# Substitutions in a minibinder against the S1 domain of initiation factor 2 alpha

The target is the S1 motif domain of translation initiation factor 2 subunit alpha from Methanocaldococcus jannaschii.

Target sequence: GDIVIGTVKDVKPYGAFVELLEYPGKEGMIHISEVTSGWVKNIRDHVKVGQRVVAKVLRVDERKGHIDLSLK

Starting binder sequence: SKKEKKEIVERAEKYSRKEVEKGLKILENALKVSENDEDPRLSPSRKKFLISKLKLEIAVLKIIIKQKKAEELLNQ

All structures and binding changes described here are computed predictions, not experimental observations.

Step 1. L to A at position 61, in the binder's third helix, is predicted to boost binding. Alanine still touches target W39, while binder L27 shifts from target I32 to W39 and binder R11 and Y15 reach target G38. The smaller side chain probably lets this target loop settle in better. This variant becomes the baseline.

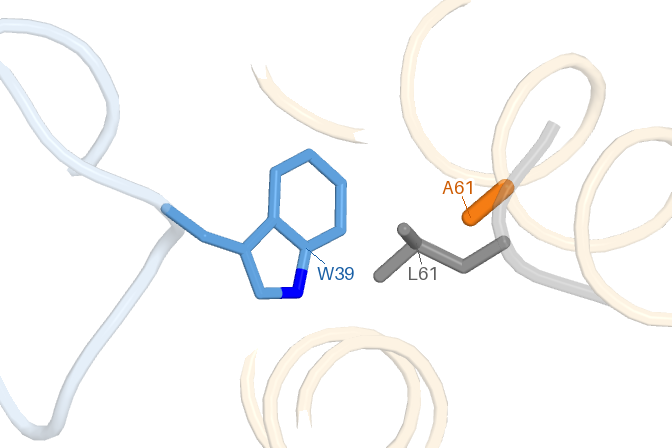
L to A at position 61 beside target W39, with the old side chain gray, the new one orange and the target blue. Dashes in these pictures mark polar contacts in a single prediction; a bond that most other predictions lack is treated as absent in the text.

Step 2. R to P at position 41, in the loop between helices 2 and 3, gives a large predicted loss. Arginine lies against target D10, F17 and E27 and forms a salt bridge with D10, whereas proline holds no steady contact. Binder D37 also loses its salt bridge to target K12, suggesting that proline distorts the loop. The baseline stands.

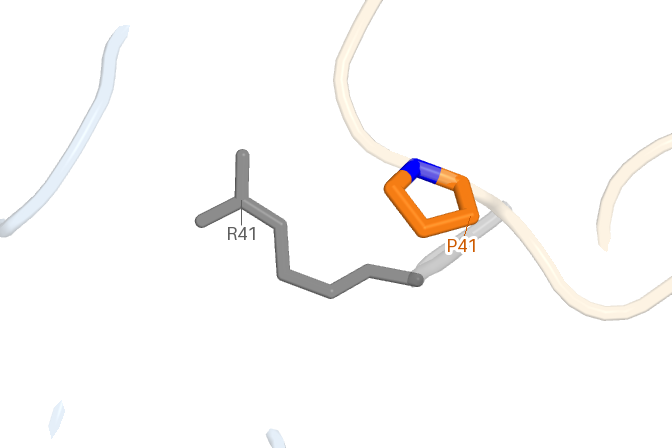
R to P at position 41, with the old binder laid onto the new pose and no target residue near enough to draw.

Step 3. F to A at position 49, in helix 3, is predicted to be beneficial. The phenyl ring rests on target R59, and alanine gives up that contact without making another, so the contacts do not explain the gain. A49 joins A61 in the baseline.

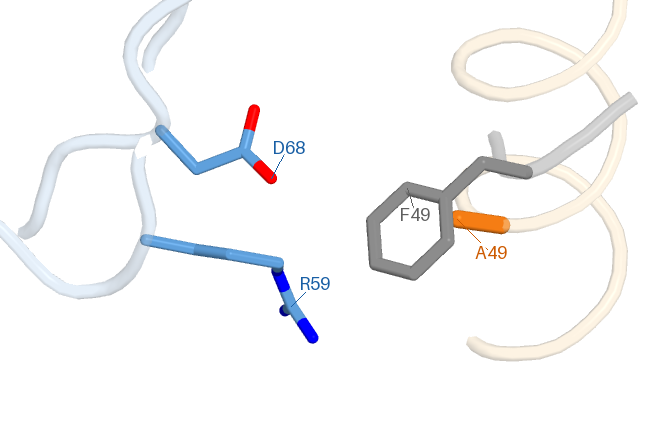
F to A at position 49, with target R59 and D68.

Step 4. Together, V to R at position 20, A to R at position 30 and K to M at position 53 are predicted to diminish binding sharply. In helix 2, position 20 loses its hydrophobic contact with target W39, and R30 leaves target Y14 to hydrogen-bond with the backbone of P13 and V40. In helix 3, methionine cannot keep the salt bridge to target E34. The cost cannot be assigned to one substitution, and none is kept.

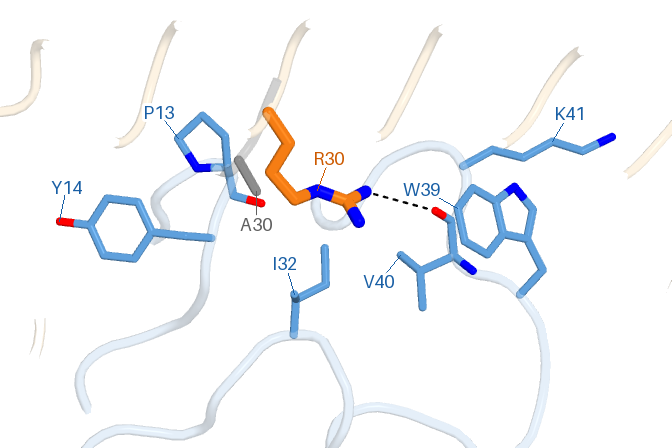
A to R at position 30, with target P13, Y14, I32 and W39 to K41.

Step 5. Combining E to D at position 19, A to F at position 30 and I to M at position 64 brings a large predicted loss. In the baseline, binder E19 touches target K41, A30 sits against target P13 and Y14, and I64 meets target W39. The variant cannot be placed reliably, so its contacts are unknown, though crowding at position 30 is plausible. The baseline is unchanged.

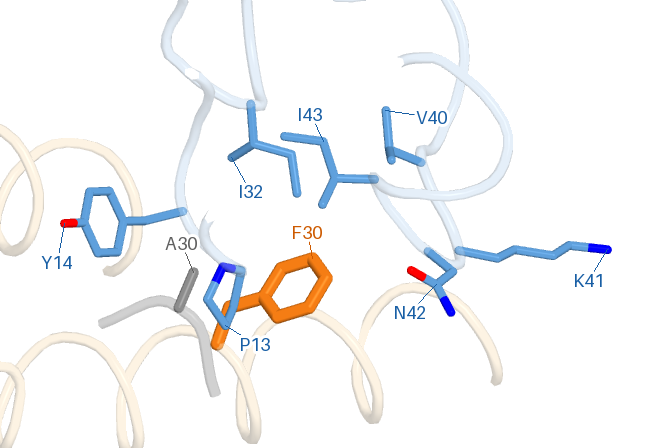
A to F at position 30, with target P13, Y14, I32 and V40 to I43.

Step 6. E to Q at position 19, R to K at position 41 and L to W at position 50 are jointly predicted to be deleterious. Glutamine makes a backbone hydrogen bond to target W39, and tryptophan spreads beyond target Y14 and H31 onto G15, M29 and I30. Lysine keeps the salt bridge to target D10 but loses the one to E27. The shorter cation or the bulkier ring could be responsible, and the set is dropped.

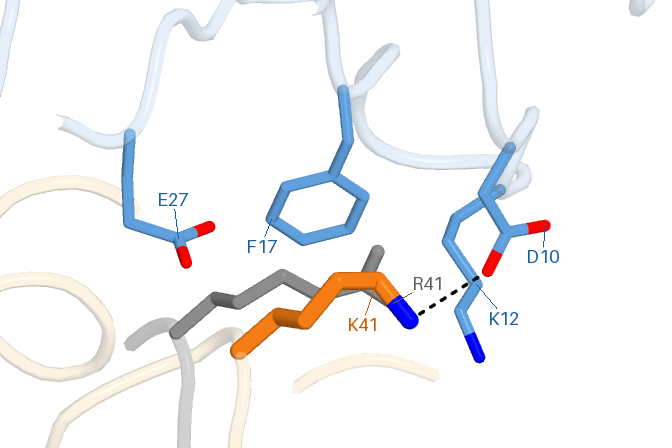
R to K at position 41, with target D10, K12, F17 and E27.

Step 7. L to F at position 54, in helix 3, is predicted to diminish binding. Leucine touches target H31, and the ring adds Y14 and I32. Farther away, binder E7 and R11 lose contacts with target K72 and W39, respectively, while binder A12 gains one with W39. The added bulk may shift how the helices sit, and leucine stays.

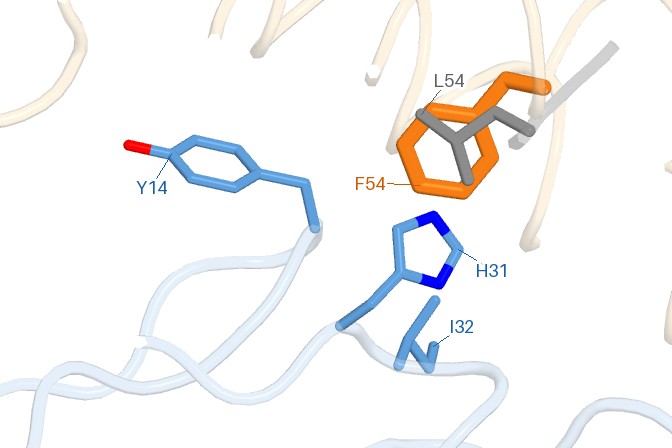
L to F at position 54, with target Y14, H31 and I32.

Step 8. K to M at position 53, now alone, is predicted to be neutral. The salt bridge to target E34 disappears and methionine only grazes target H31, so these lysine contacts seem to contribute little on balance. That points to positions 20 and 30 as likelier sources of the loss in step 4. The baseline keeps K53.

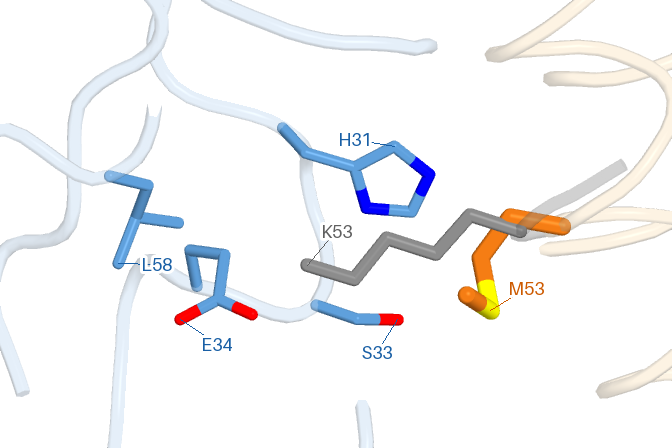
K to M at position 53, with target H31, S33, E34 and L58.

Step 9. D to I at position 39, in the binder loop after helix 2, produces a large predicted loss. Isoleucine trades a salt bridge with target K12 for contact with target Y14. Although the aspartate lies near the like-charged target D10, its pairing with K12, or its effect on loop shape, appears to be worth more than the added hydrophobic surface. Aspartate is retained.

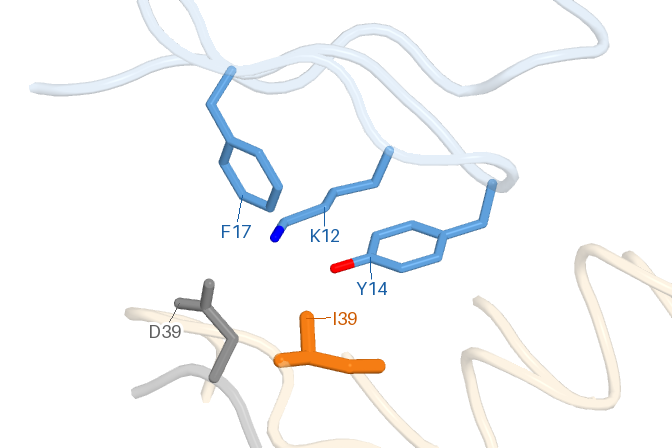
D to I at position 39, with target K12, Y14 and F17.

Step 10. R to L at position 46, in helix 3, leaves predicted binding about the same. Leucine still lies against target M29 and H66 but gives up the salt bridge to D68 and the hydrogen bond to the I67 backbone. Those polar contacts look dispensable, perhaps because they barely repay the cost of shedding water. The substitution is not carried forward.

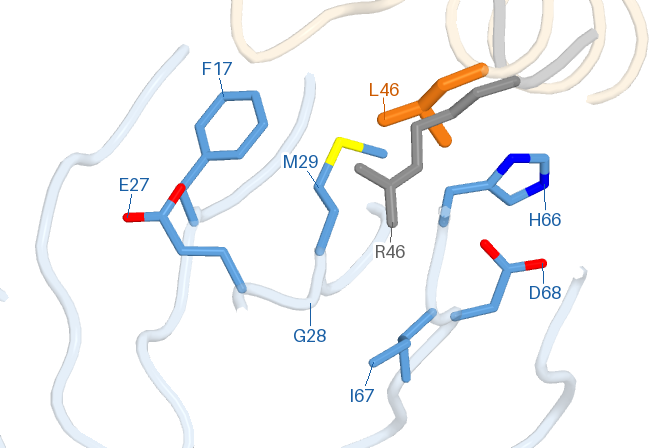
R to L at position 46, with target residues including M29, H66, I67 and D68.

Step 11. A to W at position 30 is predicted to be strongly deleterious. Alanine fits against target P13 and Y14, and with tryptophan no dependable binding pose emerges. The likely reason is that an indole ring has no room between helix 2 and this target loop. A30 stays.

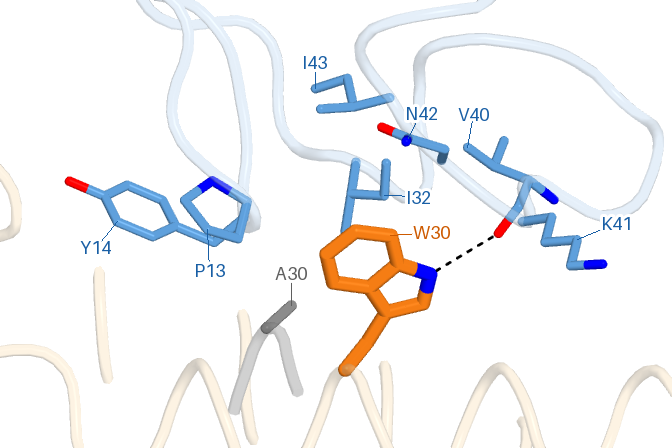
A to W at position 30, with target P13, Y14, I32 and V40 to I43.

Step 12. Y to E at position 15, R to N at position 46 and E to F at position 57 together yield a predicted gain. Binder E15, in the loop after helix 1, still touches target W39, and N46 hydrogen-bonds to target H66. In helix 3, F57 keeps the contact with target S33 and extends to W39 and V40, nonpolar partners that suit an aromatic ring. Binder R11 also gains hydrogen bonds to the backbone of target S33 and T36. No single substitution can be credited, and all three enter the baseline.

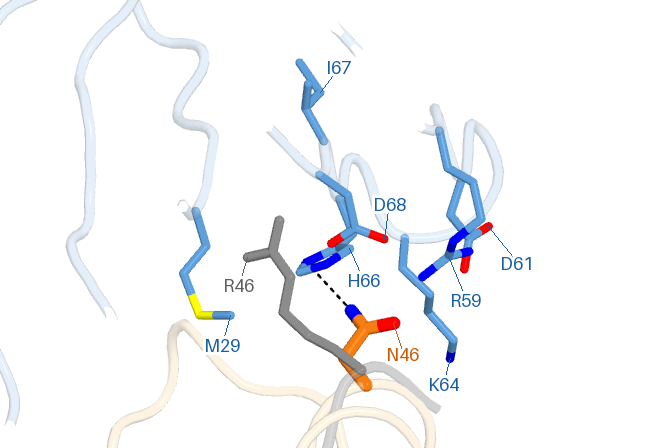
R to N at position 46, with target residues including M29, H66, I67 and D68.

Step 13. I to V at position 26, in helix 2, is predicted to diminish binding. Isoleucine spans target V40, K41 and N42, but valine reaches only K41, and neighbouring binder L27 also loses V40. The extra carbon seems to help cover this loop, so isoleucine remains.

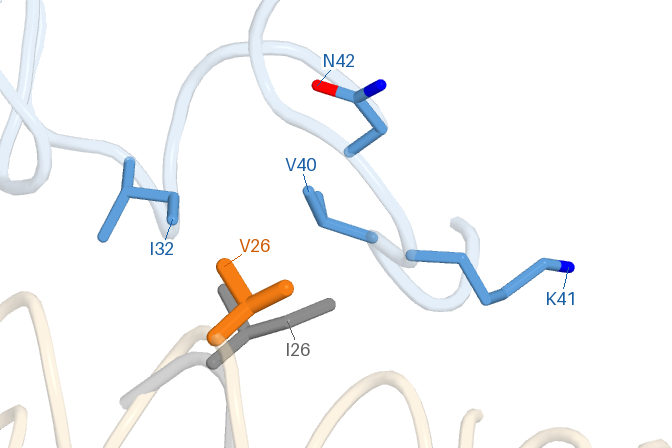
I to V at position 26, with target I32, V40, K41 and N42.

Step 14. R to L at position 41 results in a predicted loss. Leucine touches target F17 and E27 but cannot replace the salt bridge to D10. Read alongside the proline and lysine variants, this suggests that the site prefers arginine's combination of charge, reach and flat surface. The baseline keeps arginine.

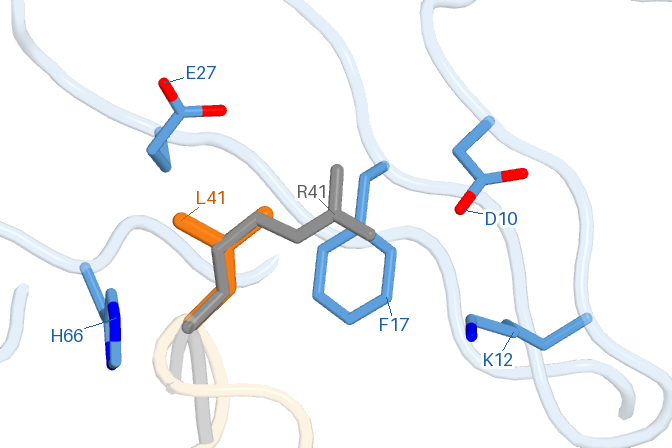
R to L at position 41, with target D10, K12, F17, E27 and H66.

Step 15. I to V at position 8, R to Q at position 11 and G to Y at position 23 are together predicted to diminish binding greatly. In helix 1, valine scarcely reaches target W39, and glutamine touches it but loses arginine's hydrogen bonds to the backbone of target S33, T36, S37 and G38. Tyrosine adds contact with W39 from helix 2, yet binder E19 and V20 lose their backbone hydrogen bonds to it. Any of these changes could unseat the target loop, and none is kept.

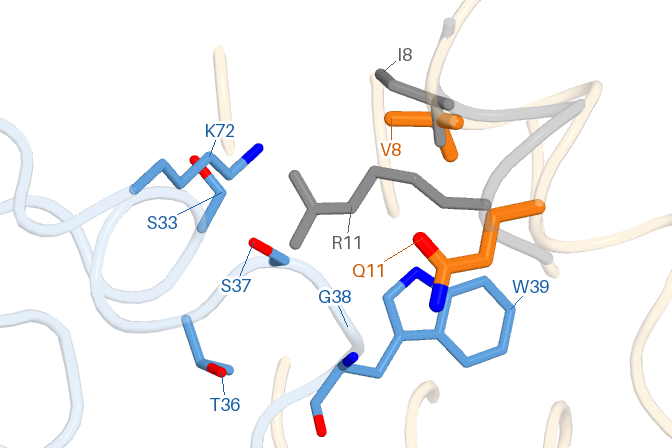
R to Q at position 11 and I to V at position 8, with target S33, T36 to W39 and K72.

Step 16. The combination of R to Q at position 11, N to H at position 46 and A to L at position 61 is predicted to be deleterious. Glutamine again forfeits the hydrogen bonds to the target backbone, while histidine exchanges a hydrogen bond to target H66 for one to D68. Leucine touches target W39, but binder F57 no longer does. Crowding by leucine would agree with step 1, though the effects are not separated here. The baseline holds.

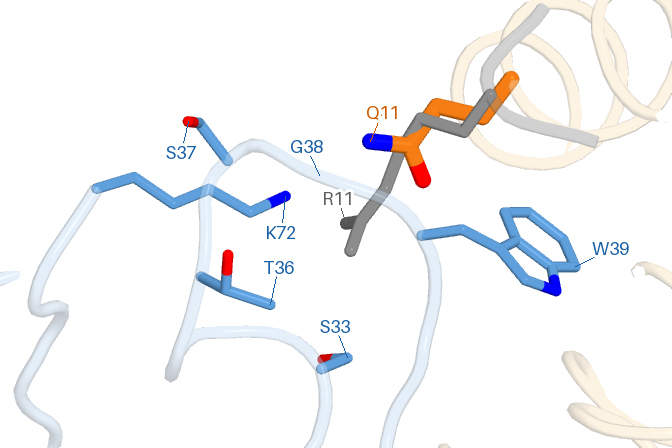
R to Q at position 11, with target S33, T36 to W39 and K72.

Step 17. L to Y at position 50, in helix 3, is predicted to be neutral. Tyrosine leaves target Y14, stays on H31, reaches M29, H66 and D68, and adds hydrogen bonds. The new contacts may merely offset the lost packing and the cost of burying polar groups. Leucine is retained.

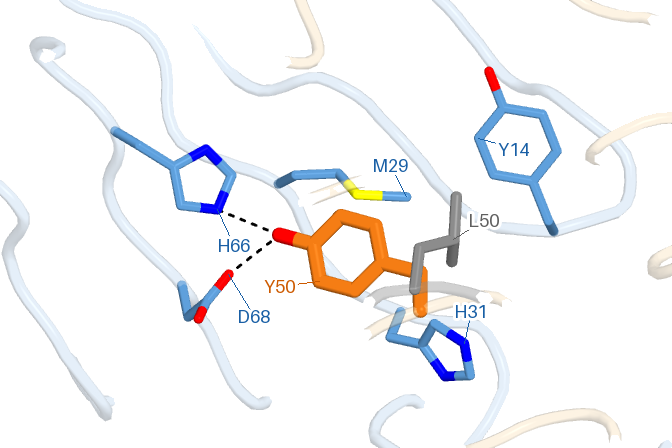
L to Y at position 50, with target Y14, M29, H31, H66 and D68.

Step 18. A to V at position 30 causes a large predicted loss. The fit against target P13 and Y14 gives way to a complex that cannot be modelled with confidence. Even a small branched side chain seems too much here, in line with the arginine, phenylalanine and tryptophan variants. Alanine stays.

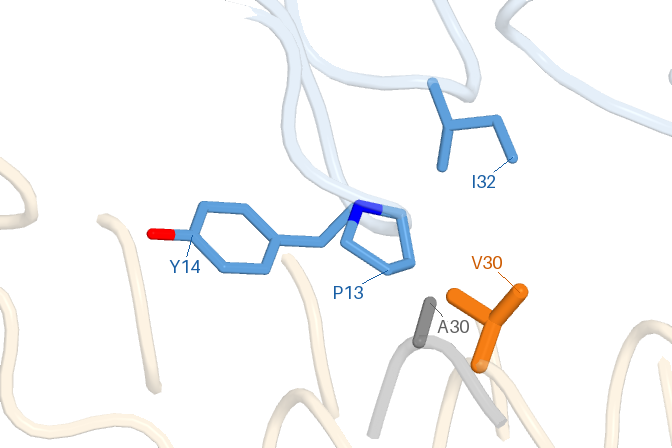
A to V at position 30, with target P13, Y14 and I32.

The best design is the baseline from step 12, which differs from the start by carrying E15, N46, A49, F57 and A61. It shows a large predicted gain over the start, and its interface is modelled with confidence.

Final binder sequence: SKKEKKEIVERAEKESRKEVEKGLKILENALKVSENDEDPRLSPSNKKALISKLKLFIAVAKIIIKQKKAEELLNQ

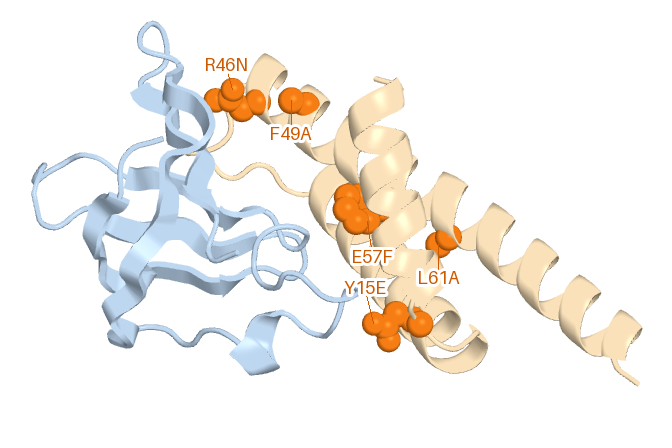
The whole final complex, with the target pale blue, the binder pale orange and the side chains that differ from the start as orange spheres.

The predictions favor a binder that holds two target loops without crowding either. Around target W39 and V40, they favor a nonpolar lining from binder I8, A12, V20, L27 and F57, a small residue at 61, and isoleucine over valine at 26. Binder R11 hydrogen-bonds to the adjoining target backbone, although its value, like that of F57, is inferred only from combined substitutions. At target P13 and Y14, they favor alanine at binder position 30, with charged residues nearby: binder D37 and D39 for target K12, and binder R41 for target D10 and F17.

Along the target strands bearing M29, H31 and H66, the predictions are more permissive. Binder positions 46, 50 and 53 each tolerate a change of chemistry, while alanine is preferred to phenylalanine at 49. The changes to avoid are added bulk at 30, 54 or 61, a hydrophobic residue at 39, and proline or leucine at 41. Extra contacts alone do not ensure a predicted gain on this surface.